Shaping a minibinder to an Acinetobacter Panacea domain-containing protein

The surface our binder covers is made of short stretches of helix and the loops around them, with aromatic and aliphatic side chains set among polar and charged ones. It belongs to a Panacea domain-containing protein from Acinetobacter, of which our sequence may be a single domain. Every structure and outcome here is a computer prediction, with no measurement behind it.

Here is the target: MDNKKYTAMDIANYIVNLVNVPDKKLCTLTHIKLQKILYYVQATYMAKNGGTPLFTNDIEKWQYGPVVREVYSEFKDFGISHINTTRSYLVREEKGNFQLVDTDICAIENDINISSHIKEVFNCLKDISAFDLVDRTHEEPMWKDLKHEILSRNTVLKYTSEEMTEYFTNHPLI

And here is the starting design, a helical minibinder of 64 residues: MSEEQREIMEEIRERFKKEAEKRKGEDPEQFKELFADRMLISVTKKFGIEPDEATKYVKEFLAQ

Each mutant carries one substitution in the binder and is compared with the incumbent, the best design up to that point.

We begin with E33R, which is predicted to be very harmful. In the binder's second helix, E33 hydrogen-bonds to the target's H31 and lies against its G79. With arginine, the model cannot place the binder reliably, so we have no new contacts to read. A longer side chain of opposite charge presumably suits this spot badly.

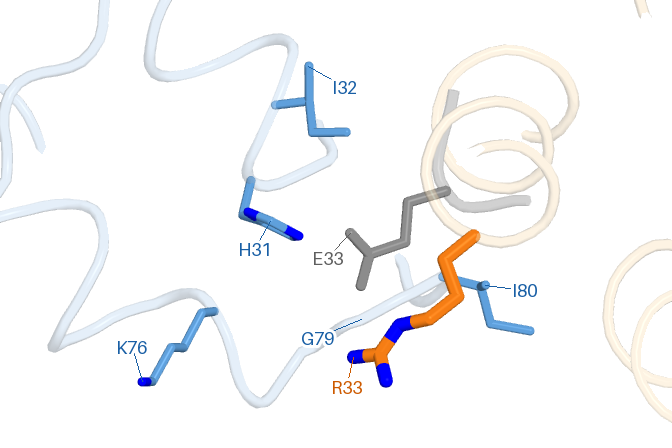
E33R laid onto the earlier pose near target H31, I32, K76, G79 and I80, with the old side chain gray, the new one orange and target residues blue. Each close-up shows one of several predicted models, with close polar atoms joined by dashes; some don't hold up in repeat predictions, and the text doesn't count them.

With I41M, predicted binding is stronger. Farther along that helix, the isoleucine meets only the target's S129, while methionine also reaches D127 and I128. Its long, flexible, unbranched side chain probably follows this target loop more closely. This mutant becomes the incumbent.

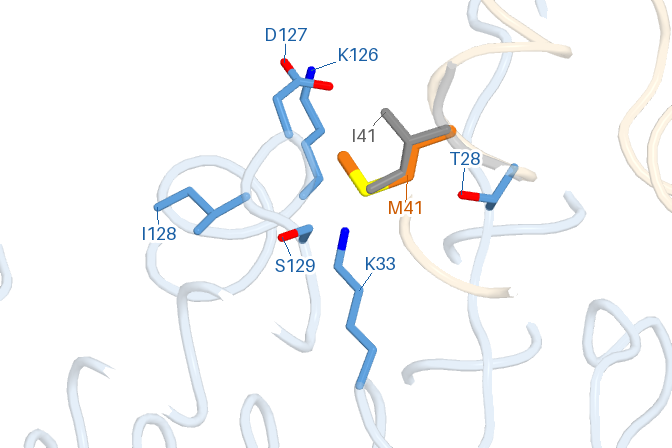
I41M beside target D127, I128 and S129.

L34Y leaves predicted binding about where it was. Binder L34, also in the second helix, sits in a hydrophobic patch formed by the target's I32, Y64, A130 and F131. Tyrosine gives up A130 and picks up V134, apparently an even trade, and we keep the leucine.

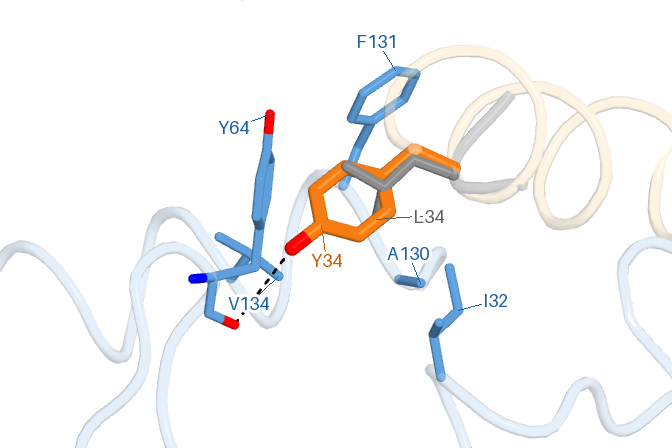
L34Y among target I32, Y64, A130, F131 and V134.

E33D is a poorer predicted binder. Aspartate keeps the charge but is one carbon shorter, and it loses the target's H31 and G79, only grazing I32 and I80. The hydrogen bond from binder E26 to target Y64 goes as well. Negative charge alone seems insufficient here, so glutamate stays.

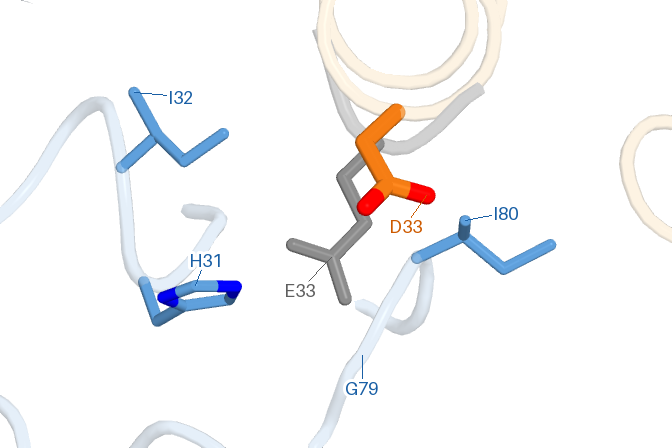
E33D near target H31, I32, G79 and I80.

Q30I is predicted to be helpful. Early in the binder's second helix, glutamine and isoleucine both rest against the target's Y64. The partner is unchanged, so any gain presumably comes from a nonpolar side chain making a better neighbor for the aromatic ring. The incumbent now carries I41M+Q30I.

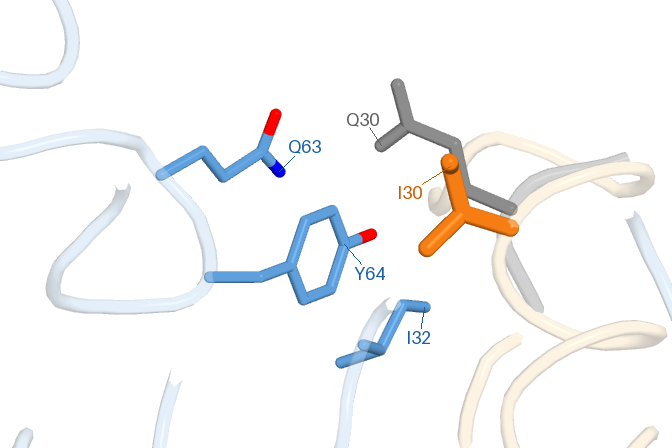
Q30I beside target I32, Q63 and Y64.

D37S is much less likely to bind, by the model. From the middle of the binder's second helix, D37 hydrogen-bonds to the target's T30 and to the backbone of its A130, tying into two separate stretches of chain. The serine mutant yields no trustworthy arrangement of the complex. A short, neutral hydroxyl probably cannot do the work of that carboxylate.

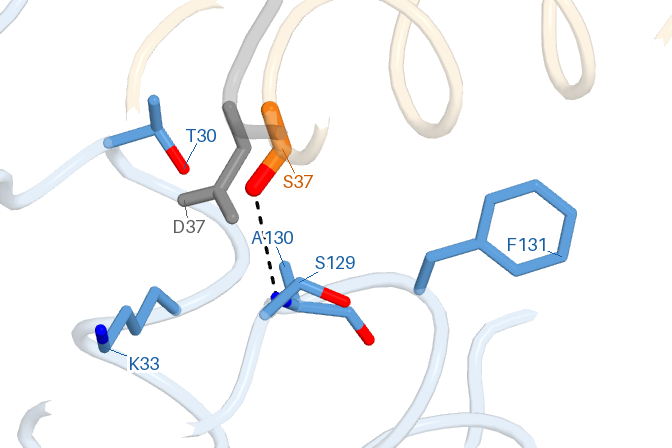
D37S near target T30, K33, S129, A130 and F131.

Predicted binding is far weaker with P51V. Binder P51, at the start of the third helix, nestles against the target's T28 and H82. Valine keeps both, and new hydrogen bonds run from its backbone to that of target K25, and from binder T44 to the backbone of target L26. But binder D52 loses target N84, hydrogen bond included, and binder T55 loses target S81. Proline's rigid ring may be what holds this helix in position.

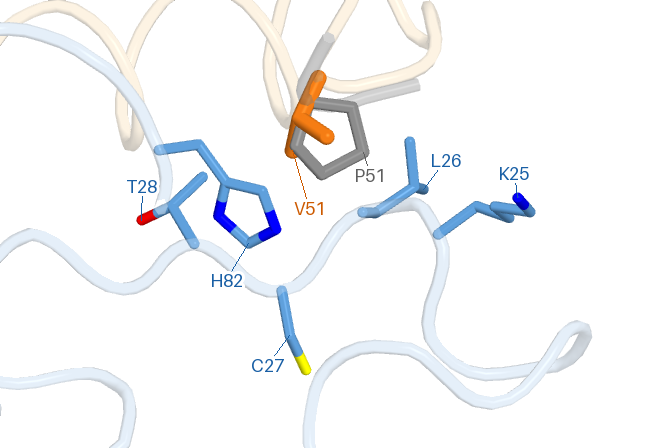
P51V beside target K25, L26, C27, T28 and H82.

D27Y is a much poorer predicted binder. In the loop before the binder's second helix, D27 just brushes the target's Y64. Tyrosine meets the target's F131, V134 and H138 and hydrogen-bonds to its D135, and further contacts appear elsewhere. Meanwhile binder L34 comes away from target Y64, and binder L62 from target I80. The ring may win its place by disturbing the wider fit, though the contacts hardly explain so large a drop.

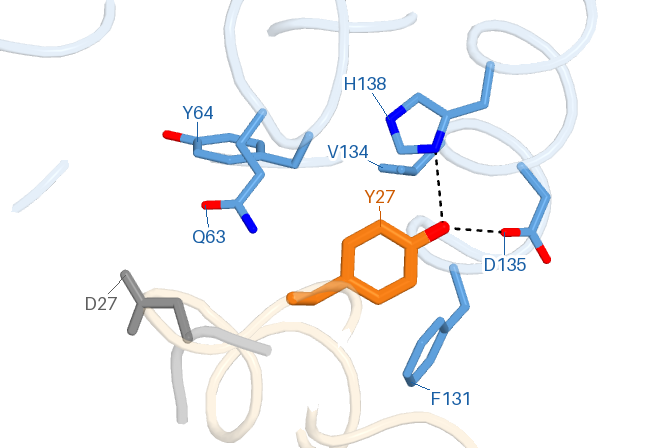
D27Y, with the old binder laid onto the new pose, near target Y64, F131, V134, D135 and H138.

R38D is predicted to be harmless. In the binder's second helix, R38 lies along the target's F131 and forms a salt bridge with its D132. Aspartate loses both and barely reaches target S129. Binder M41 also slips off target I128, while binder E19 finds F131 and binder V58 finds target I80. Since even charge reversal is tolerated, the bridge probably contributes little. The incumbent stands.

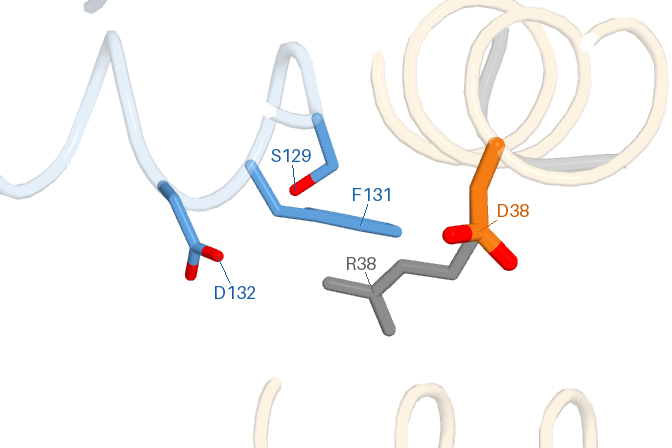
R38D near target S129, F131 and D132.

E33D, tried now on the incumbent carrying I41M+Q30I, makes predicted binding much weaker. This time aspartate keeps the hydrogen bond to the target's H31, but it rests on I32 in place of H31 and G79, and binder T55 loses its hydrogen bond to the backbone of target H82. Perhaps the shorter side chain can reach the histidine only at a cost to the fit elsewhere.

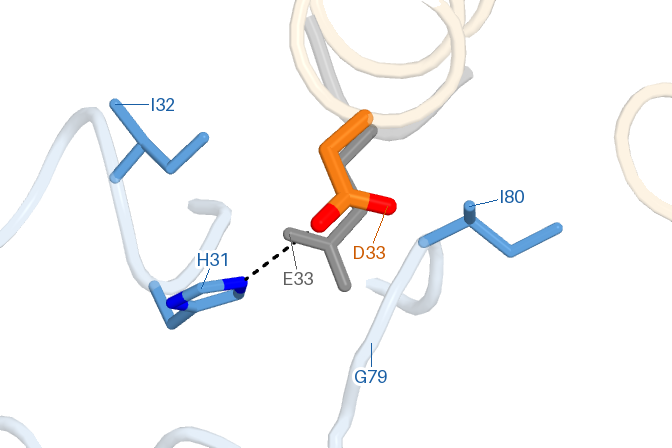
E33D in the I41M+Q30I background, near target H31, I32, G79 and I80.

K32N makes no appreciable difference to predicted binding. At this position in the binder's second helix, lysine and asparagine alike only skim the target's I80. Binder V58 gains contact with I80, to no evident benefit, and we retain the lysine.

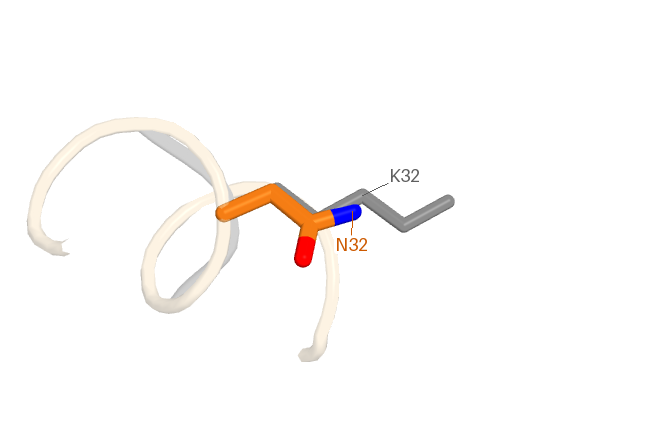
K32N, with no target residue close enough to be drawn.

R38E is about as likely to bind as the incumbent, by the model. Glutamate settles against the target's S129, abandoning F131 and the bridge to D132, and binder E19 again meets F131. This supports the idea that position 38 does not need a positive charge, but gives no reason to replace the arginine.

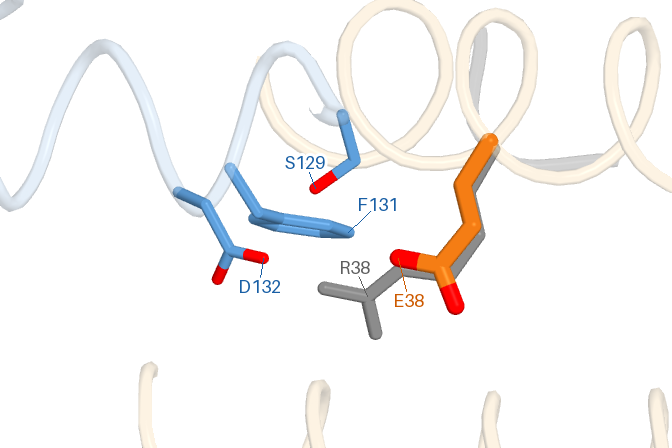
R38E near target S129, F131 and D132.

E26Y is a better predicted binder. In the loop before the binder's second helix, glutamate offers a hydrogen bond to the target's Y64. Tyrosine instead spreads across the target's Q63, Y64 and L151, and the backbone of binder G25 hydrogen-bonds to Q63. Around target F131, binder F16 and E19 replace F31 and R38, and binder L40 leaves target H82. The ring's broad contact plausibly outweighs the lost bond, and the incumbent becomes I41M+Q30I+E26Y.

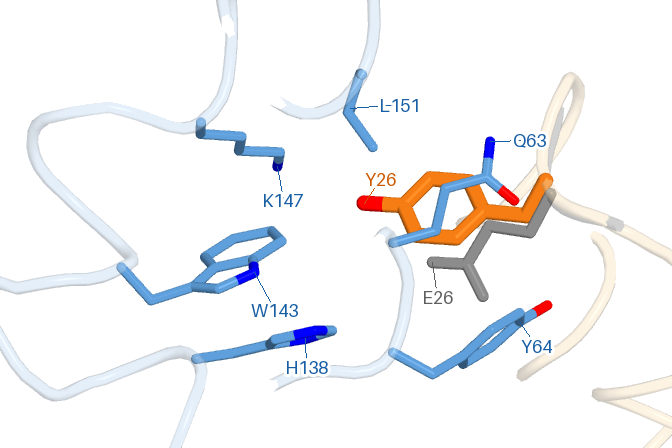
E26Y, with the old binder laid onto the new pose, near target Q63, Y64, H138, W143, K147 and L151.

K32Y is neutral in the prediction. Tyrosine makes real contact with the target's I80, which the lysine only skims, yet earns no place in the incumbent. Position 32 seems too peripheral for extra contact to matter.

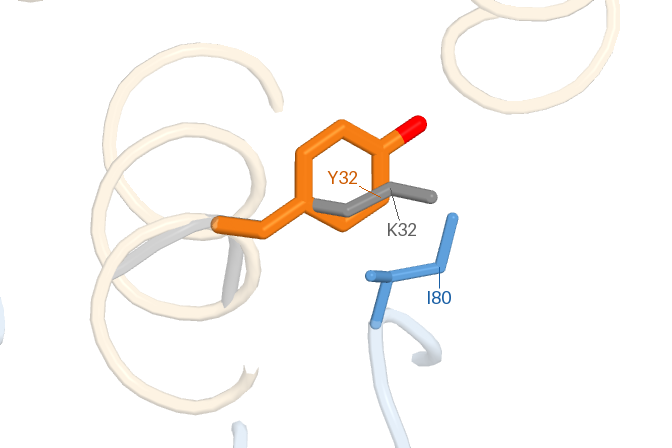
K32Y beside target I80.

E19I is predicted to be harmful. In the binder's first helix, either side chain touches the target's F131. With isoleucine, however, binder Y26 loses target L151, binder F31 loses target Y64, and binder L34 loses target V134. The branched side chain may nudge the binder out of its best seating, so glutamate remains.

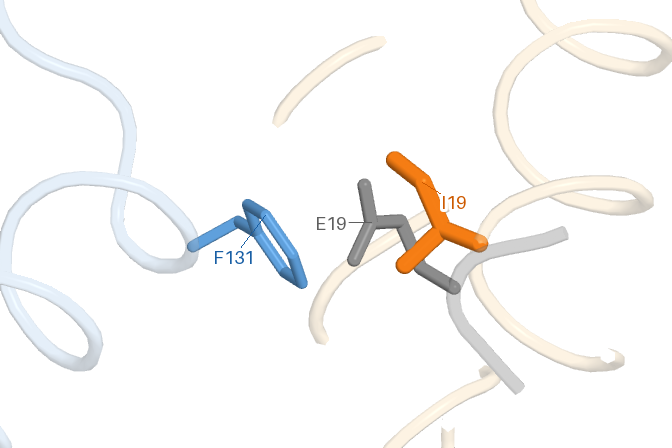
E19I beside target F131.

With L34F, predicted binding is essentially unchanged. Phenylalanine meets the same target residues that leucine now does: I32, Y64, A130, F131 and V134. Binder Y26, F31 and F35 gain target F131, while binder F16 loses it, and binder G25 and Y26 lose target Q63. As with tyrosine, the patch appears to accept a ring without rewarding it, and leucine stays.

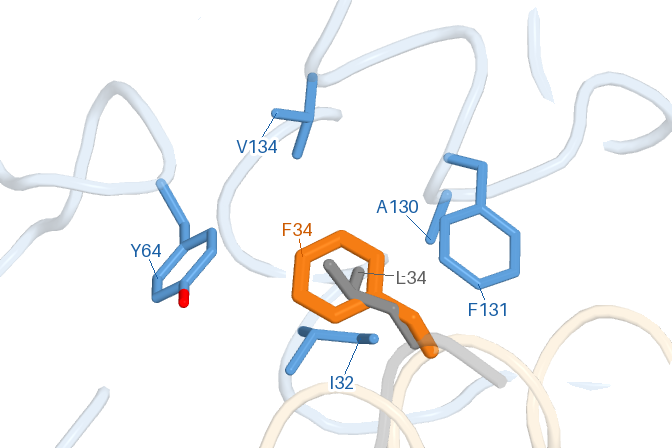
L34F among target I32, Y64, A130, F131 and V134.

I49L is predicted to be harmless and is not adopted. In the loop between the binder's second and third helices, both isomers lie at the very edge of the target's L26, probably too far away for their shape to count.

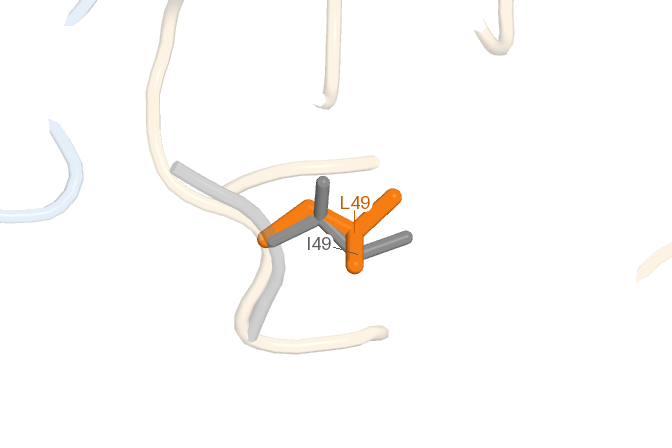
I49L, with no target residue close enough to be drawn.

K45N is neither a better nor a poorer predicted binder. Late in the binder's second helix, K45 forms a salt bridge with the target's D127. Asparagine gives this up and only grazes target L26. Surface charge pairs compete with water, which may explain why this one is so easily spared. The incumbent keeps its lysine.

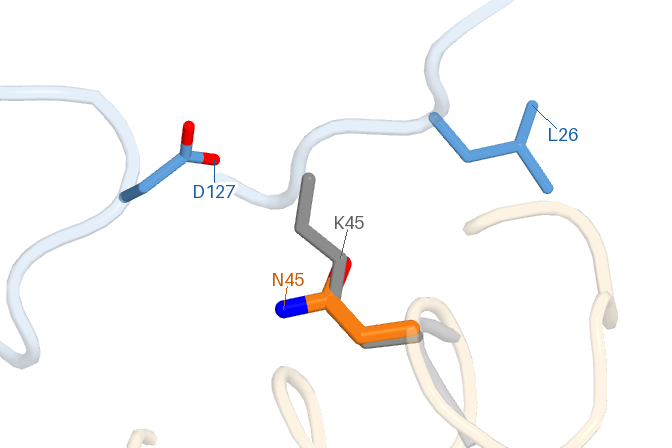
K45N near target L26 and D127.

The best design overall is therefore I41M+Q30I+E26Y, a far better predicted binder than the start, with an interface the model is confident in.

Its sequence is: MSEEQREIMEEIRERFKKEAEKRKGYDPEIFKELFADRMLMSVTKKFGIEPDEATKYVKEFLAQ

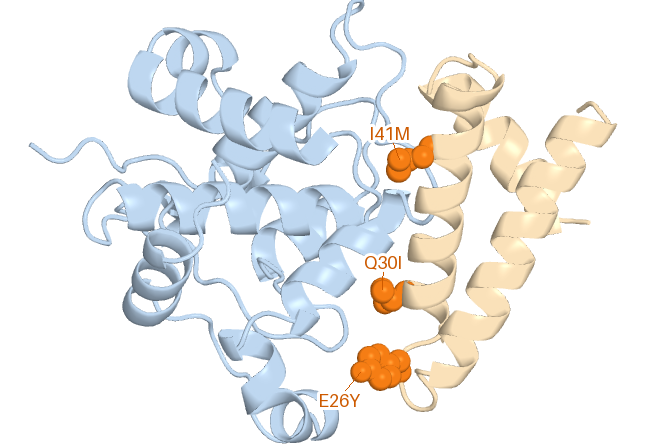
The whole final complex, target pale blue and binder pale orange, with the side chains that differ from the start as orange spheres.

So what does this target want? The predictions favor a precise polar core in the binder's second helix: glutamate at 33 for the target's H31 and G79, and aspartate at 37 for the target's T30 and the backbone of A130. They also favor proline at binder position 51, against target T28 and H82, with binder D52 and T55 bonding to target N84 and H82.

Around that core, the predictions favor well-placed hydrophobic surface: tyrosine at 26 across target Q63, Y64 and L151, isoleucine at 30 on target Y64, and methionine at 41 along target I128 and S129. At binder position 34, leucine, phenylalanine and tyrosine serve about equally in the patch between target I32, Y64 and F131. Binder positions 32, 38, 45 and 49 tolerate the substitutions tried, even those that break salt bridges.

The predictions argue against shortening or reversing the charge of binder E33, shrinking D37 to serine, swapping P51 for valine, and placing tyrosine at 27 or isoleucine at 19. In these models, added contact or hydrophobicity is no guarantee, and seems to help only where the rest of the binder stays well seated.